Substitutions in a minibinder against 2-hydroxychromene-2-carboxylate isomerase

The target was 2-hydroxychromene-2-carboxylate isomerase from Hyphomicrobiales. The site spanned several helices and loops, with a hydrophobic patch amid charged and polar side chains.

Target sequence: MTKPIEFWFDFSSGYAFFAAARIEALAKRVERQVLWRPYMLGTAYQVTGARGLSSTPLKRDYARRDWARLARAEGLEFHLPKNHPLIALAATRAFYWIESQDAAAAPRFAQRVFAEYYGNGLDTSDIVAVSSLAPEFNATPEALVQGAQSPEIKAHTKSLAEGAIARGVFGSPFFFADDEPFWGWDRMGMMEDWLKKGGW

Starting sequence of the 81-residue minibinder: MLTPEQALRQVFERLHDQPGAADDLDRFAEDVKRIREKFDEAIDKGVDPEELIRIIREAAEGEDAIAALDPLLDEALEALR

The binder met the site with helices 1 and 2. All structures, and all judgments of whether binding rose, fell or held steady, were computed rather than measured. Each design was built from and compared with the parent sequence, meaning the best sequence up to that point.

(1) E13Y/D26E ranked worse than the starting sequence. Binder Glu13, on helix 1, had formed salt bridges with target Arg60 and Arg64, while Asp26, on helix 2, had paired with target Arg93 and Lys154. Tyrosine removed the first charge, and glutamate lengthened the side chain carrying the second. Either could have disturbed the pairing, but the variant could not be placed reliably on the target.

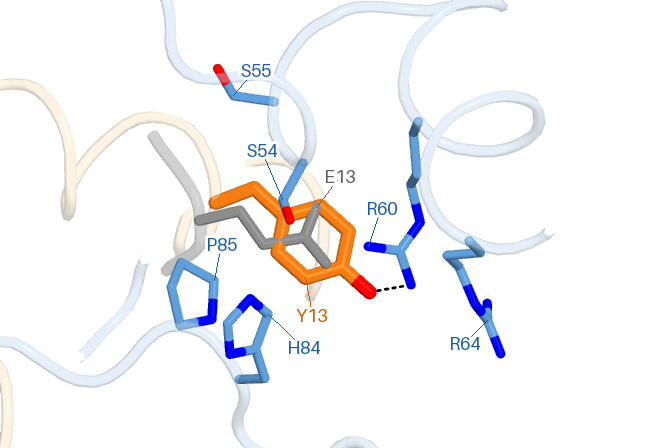
E13Y is shown with target Ser54, Ser55, Arg60, Arg64, His84 and Pro85, with the old side chain gray, the new one orange and target residues blue. Throughout, dashed lines are the polar contacts of just the one model drawn; the text follows the consensus of the predictions, so the two can differ.

(2) With Q18R/L25F, computed binding went down. Binder Gln18 had made no lasting contact, whereas Leu25 on helix 2 had rested against target Leu89. A rigid aromatic ring may have fitted that hydrophobic contact less well, although no dependable model of the complex emerged to separate the two changes.

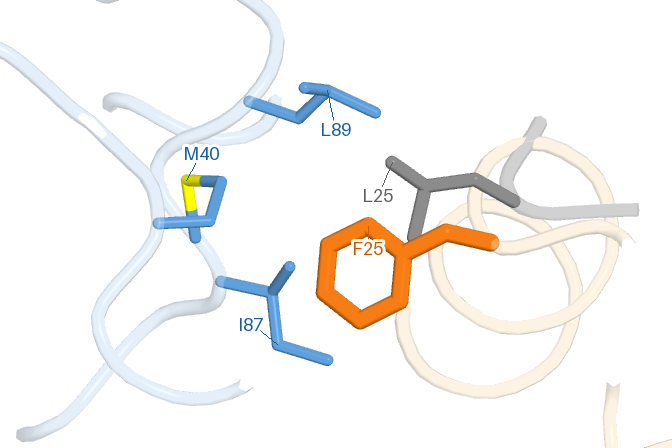
L25F is shown with target Met40, Ile87 and Leu89.

(3) R14I/R36L underperformed by a wide margin in silico. Binder Arg14, on helix 1, had lain against target Ser55 and Arg51, despite the latter's like charge. Arg36, on helix 2, had hydrogen-bonded to the backbone of target Asn83 and Pro85. The shorter, nonpolar replacements could offer no side-chain hydrogen bonds, and their placement was uncertain.

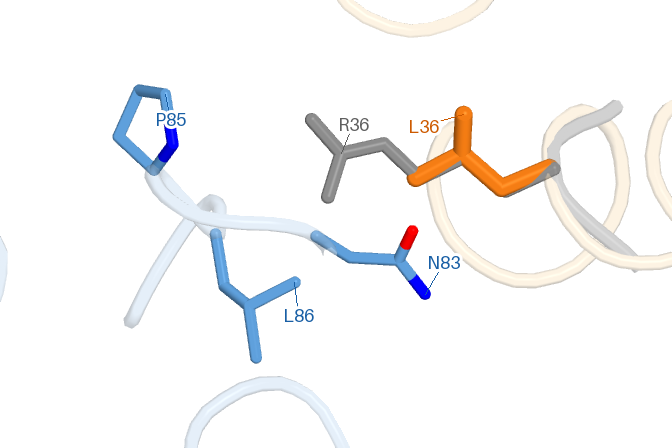
R36L is overlaid on the earlier design's pose, beside target Asn83, Pro85 and Leu86.

(4) R14N/H16M was predicted to impair binding. Binder His16, on helix 1, had nestled against the target loop of Pro85, Leu86 and Ile87 and hydrogen-bonded to the Leu86 backbone. Methionine lacked the ring and its hydrogen-bonding nitrogens, while asparagine offered less reach than binder Arg14. The new contacts remained unresolved.

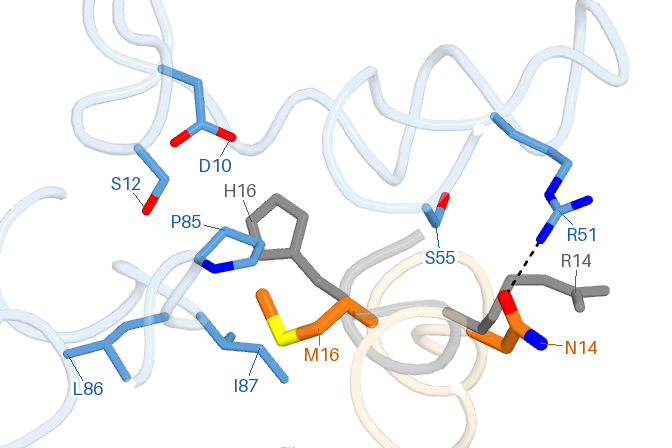
H16M and R14N are shown with target Asp10, Ser12, Arg51, Ser55, Pro85, Leu86 and Ile87.

(5) G20S/A29L ranked worse. Binder Gly20, on helix 1, had only grazed target Gly42, Thr43 and Gln46, and Ala29, on helix 2, had brushed target Ile87 and Leu89. Both substitutions enlarged small residues close to the target, so crowding was plausible, but no trustworthy bound structure was available to confirm it.

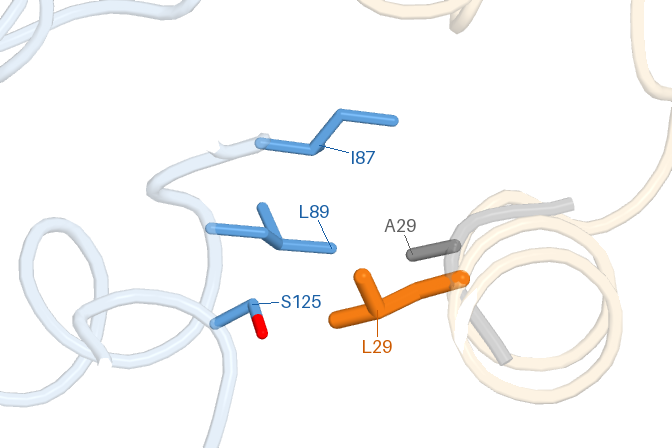
A29L is shown with target Ile87, Leu89 and Ser125.

(6) For R14P/D26A, computed binding went down sharply, leaving the binder's position in doubt. Alanine removed the carboxylate through which binder Asp26 had engaged target Arg93 and Lys154. Proline removed the side chain that had met target Arg51 and Ser55 and, lacking a backbone amide hydrogen, may also have distorted binder helix 1.

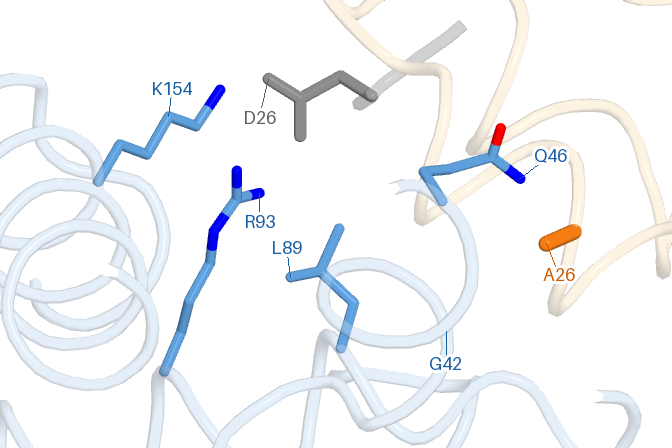
D26A is overlaid on the earlier design's pose, beside target Gly42, Gln46, Leu89, Arg93 and Lys154.

(7) D17E/R36W ranked far worse. Binder Asp17, on helix 1, had sat against target Tyr45 and Arg51 and hydrogen-bonded to target Ser55 and the Gly52 backbone. Such bonds depend on geometry, which the longer glutamate may have upset. Tryptophan replaced the flexible binder Arg36 beside target Asn83 with a bulky, neutral ring. Neither new side chain could be located with confidence.

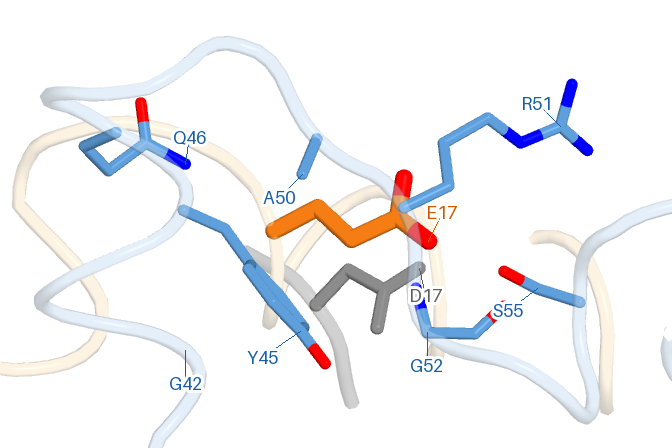
D17E is overlaid on the earlier design's pose, among target residues including Tyr45, Arg51, Gly52 and Ser55.

(8) R14Q/K33L was predicted to impair binding severely. Binder Lys33, on helix 2, had formed salt bridges with target Asp123 and Asp126, an acidic loop poorly matched to leucine. Glutamine at binder position 14 removed the like charge near target Arg51, but any relief was apparently outweighed. No clear binding mode emerged.

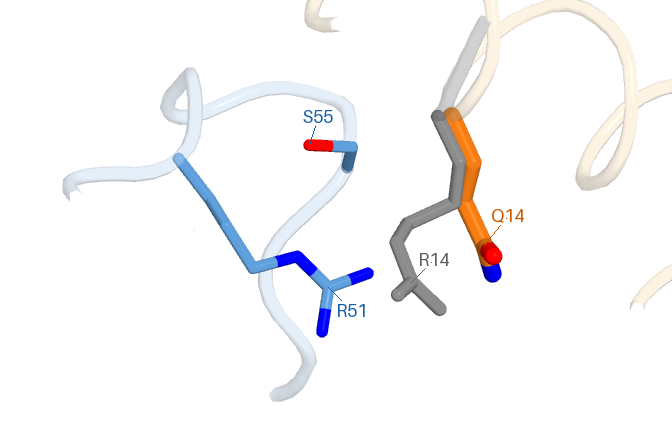
R14Q is shown with target Arg51 and Ser55.

(9) Q10R/V47A outperformed the starting sequence in silico and became the parent sequence. Binder Gln10, on helix 1, had lacked a persistent contact, whereas Arg10 lay against target Arg60 despite their like charges. Binder loop position 47 made no stable target contact before or after. Elsewhere, binder Lys33 gained contact with target Ser125, and binder Arg36 traded its hydrogen bonds to the target backbone for a salt bridge with target Asp123 and a hydrogen bond to Ser125. The added packing or this rearrangement could explain the gain, but neither substitution was tested alone.

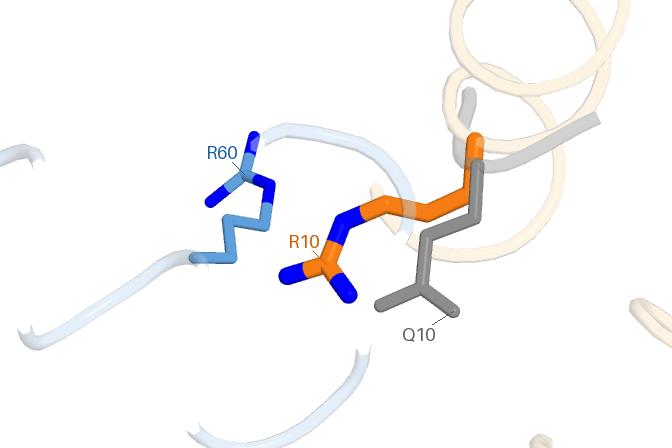
Q10R is shown with target Arg60.

(10) K33R was predicted to improve binding and was carried forward. In the parent sequence, binder Lys33 had touched target Ser125 and Asp126 without the salt bridges seen in the starting model. Arg33 kept those contacts and formed a salt bridge with Asp126. Its longer reach and broad guanidinium group probably suited the acidic loop while preserving the positive charge.

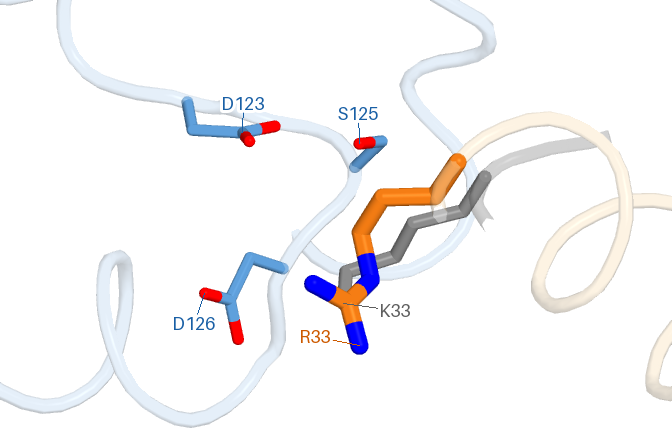
K33R is shown with target Asp123, Ser125 and Asp126.

(11) R14D/L25F ranked far worse than the parent sequence. Aspartate offered a charge complementary to target Arg51, but gave up the long side chain that had lain along it. Phenylalanine again replaced the binder leucine facing target Leu89. Lost packing at either position was a possible cause, though the modelled complex was too uncertain to tell.

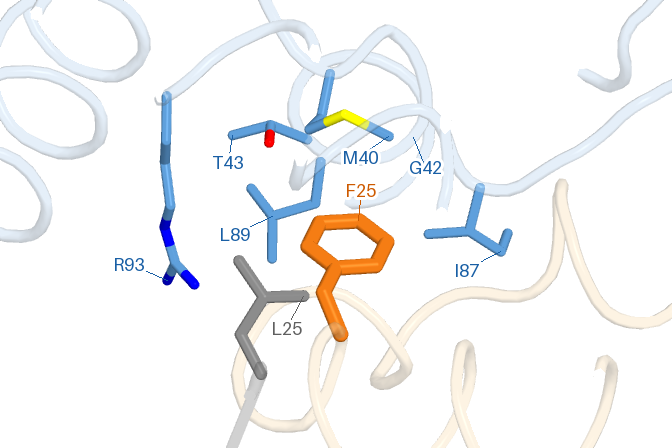
L25F is shown with target Met40, Gly42, Thr43, Ile87, Leu89 and Arg93.

(12) R9P sent computed binding steeply down. Binder Arg9, on helix 1, had leaned on target Lys82 and hydrogen-bonded to target Asn83, whereas Pro9 held no consistent contact. The hydrogen bond from binder Asp40 to target Asn83 also disappeared. The drop may have reflected these losses, strain from proline within the helix, or both.

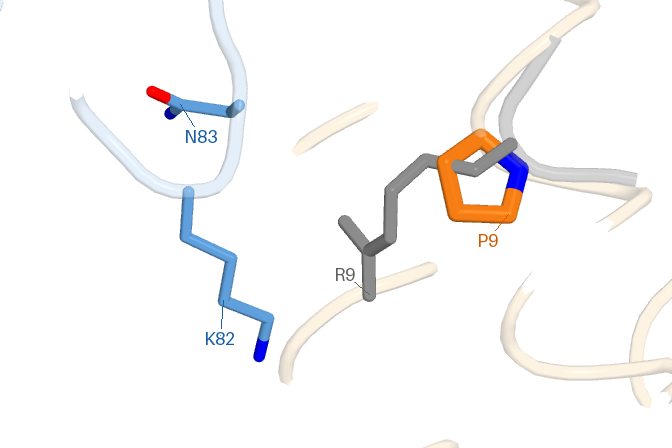
R9P is shown with target Lys82 and Asn83.

(13) A21F/R36Y underperformed heavily in silico. Binder Arg36 had contacted target Asn83 and Leu86, paired with Asp123 and hydrogen-bonded to Ser125, and neutral tyrosine could not reproduce the salt bridge. Phenylalanine added bulk on helix 1, where Ala21 had just reached target Gln46. Without a reliable bound structure, the cause stayed open.

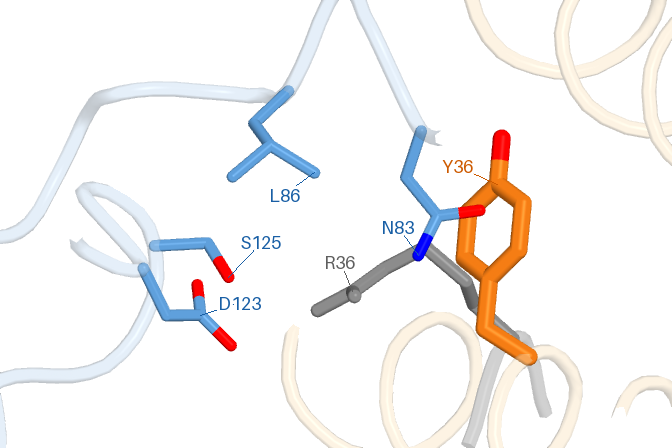
R36Y is overlaid on the earlier design's pose, beside target Asn83, Leu86, Asp123 and Ser125.

(14) E13D/A21S was predicted to impair binding. Binder Asp13 retained contact with target Ser54 and Ser55 and the salt bridge to Arg60, but no longer reached target Arg64 or Pro85. Binder Ser21 met target Gln46 more fully than alanine had. Among other shifts, binder Arg9 lost its hydrogen bond to target Asn83, and binder Arg36 exchanged its target Asp123 salt bridge for a bond to the Asn83 backbone. Aspartate may have been too short, although its effect was not isolated.

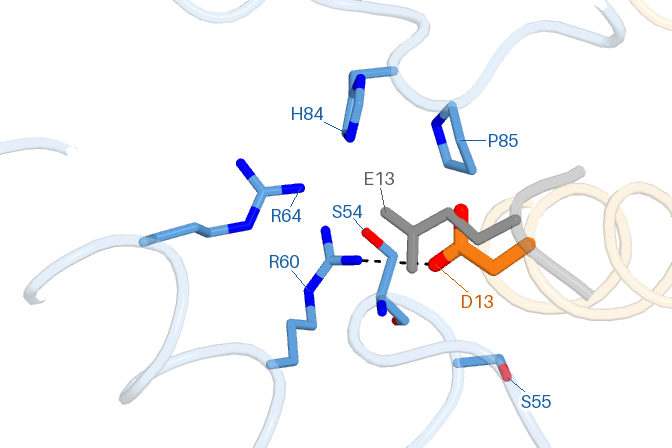
E13D is shown with target Ser54, Ser55, Arg60, Arg64, His84 and Pro85.

(15) With P19S/A79E, computed binding went up, and both substitutions were kept. Binder Pro19, on helix 1, had pressed against target Gly42, whereas Ser19 only skimmed target Gly42 and Ile87. Position 79, on binder helix 4, had no regular target contact in either form. Binder His16, Asp26 and Ala29 lost packing against target Ser12, Lys154 and Leu89, respectively. The contacts therefore did not explain the gain.

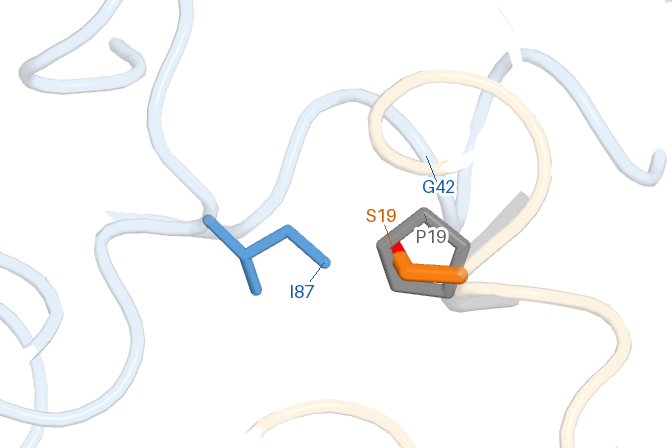
P19S is shown with target Gly42 and Ile87.

The best design overall was design 15, which carried Q10R/P19S/K33R/V47A/A79E and ranked far better than the starting sequence.

Final sequence: MLTPEQALRRVFERLHDQSGAADDLDRFAEDVRRIREKFDEAIDKGADPEELIRIIREAAEGEDAIAALDPLLDEALEELR

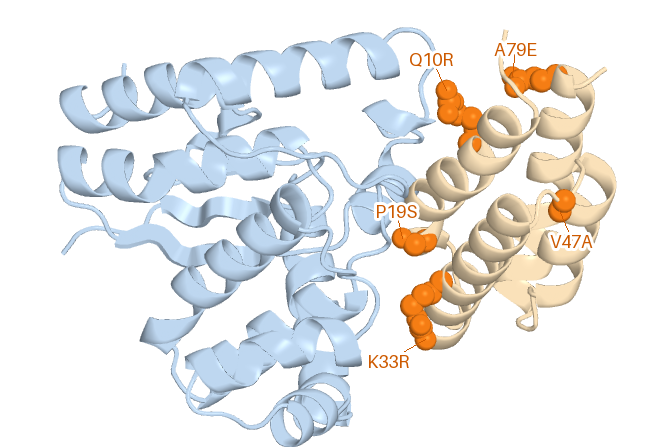
The final complex is shown with the target pale blue, the binder pale orange and side chains differing from the start as orange spheres.

On binder helix 1, the predictions favored long arginines at positions 9, 10 and 14, lying against target Lys82, Arg60 and Arg51 despite the like charges. They also favored a glutamate at 13 facing target Arg60, a histidine at 16 against target Pro85 and Ile87, and an aspartate at 17 bonding to target Gly52 and Ser55. On helix 2, the preferred arrangement placed hydrophobic Leu25, Phe28 and Val32 over target Leu89 and Ile87, an aspartate at 26 beside target Arg93 and Lys154, and arginines at 33 and 36 along the target's acidic loop.

Single substitutions supported only arginine over lysine at binder position 33, whose salt bridge was absent from the final model, and arginine over proline at 9. More tentatively, the paired substitutions argued against replacing binder Arg14 or His16, changing the length or charge of the acids at 13, 17 and 26, removing the positive charge at 33 or 36, or adding bulk at 20, 21, 25 and 29.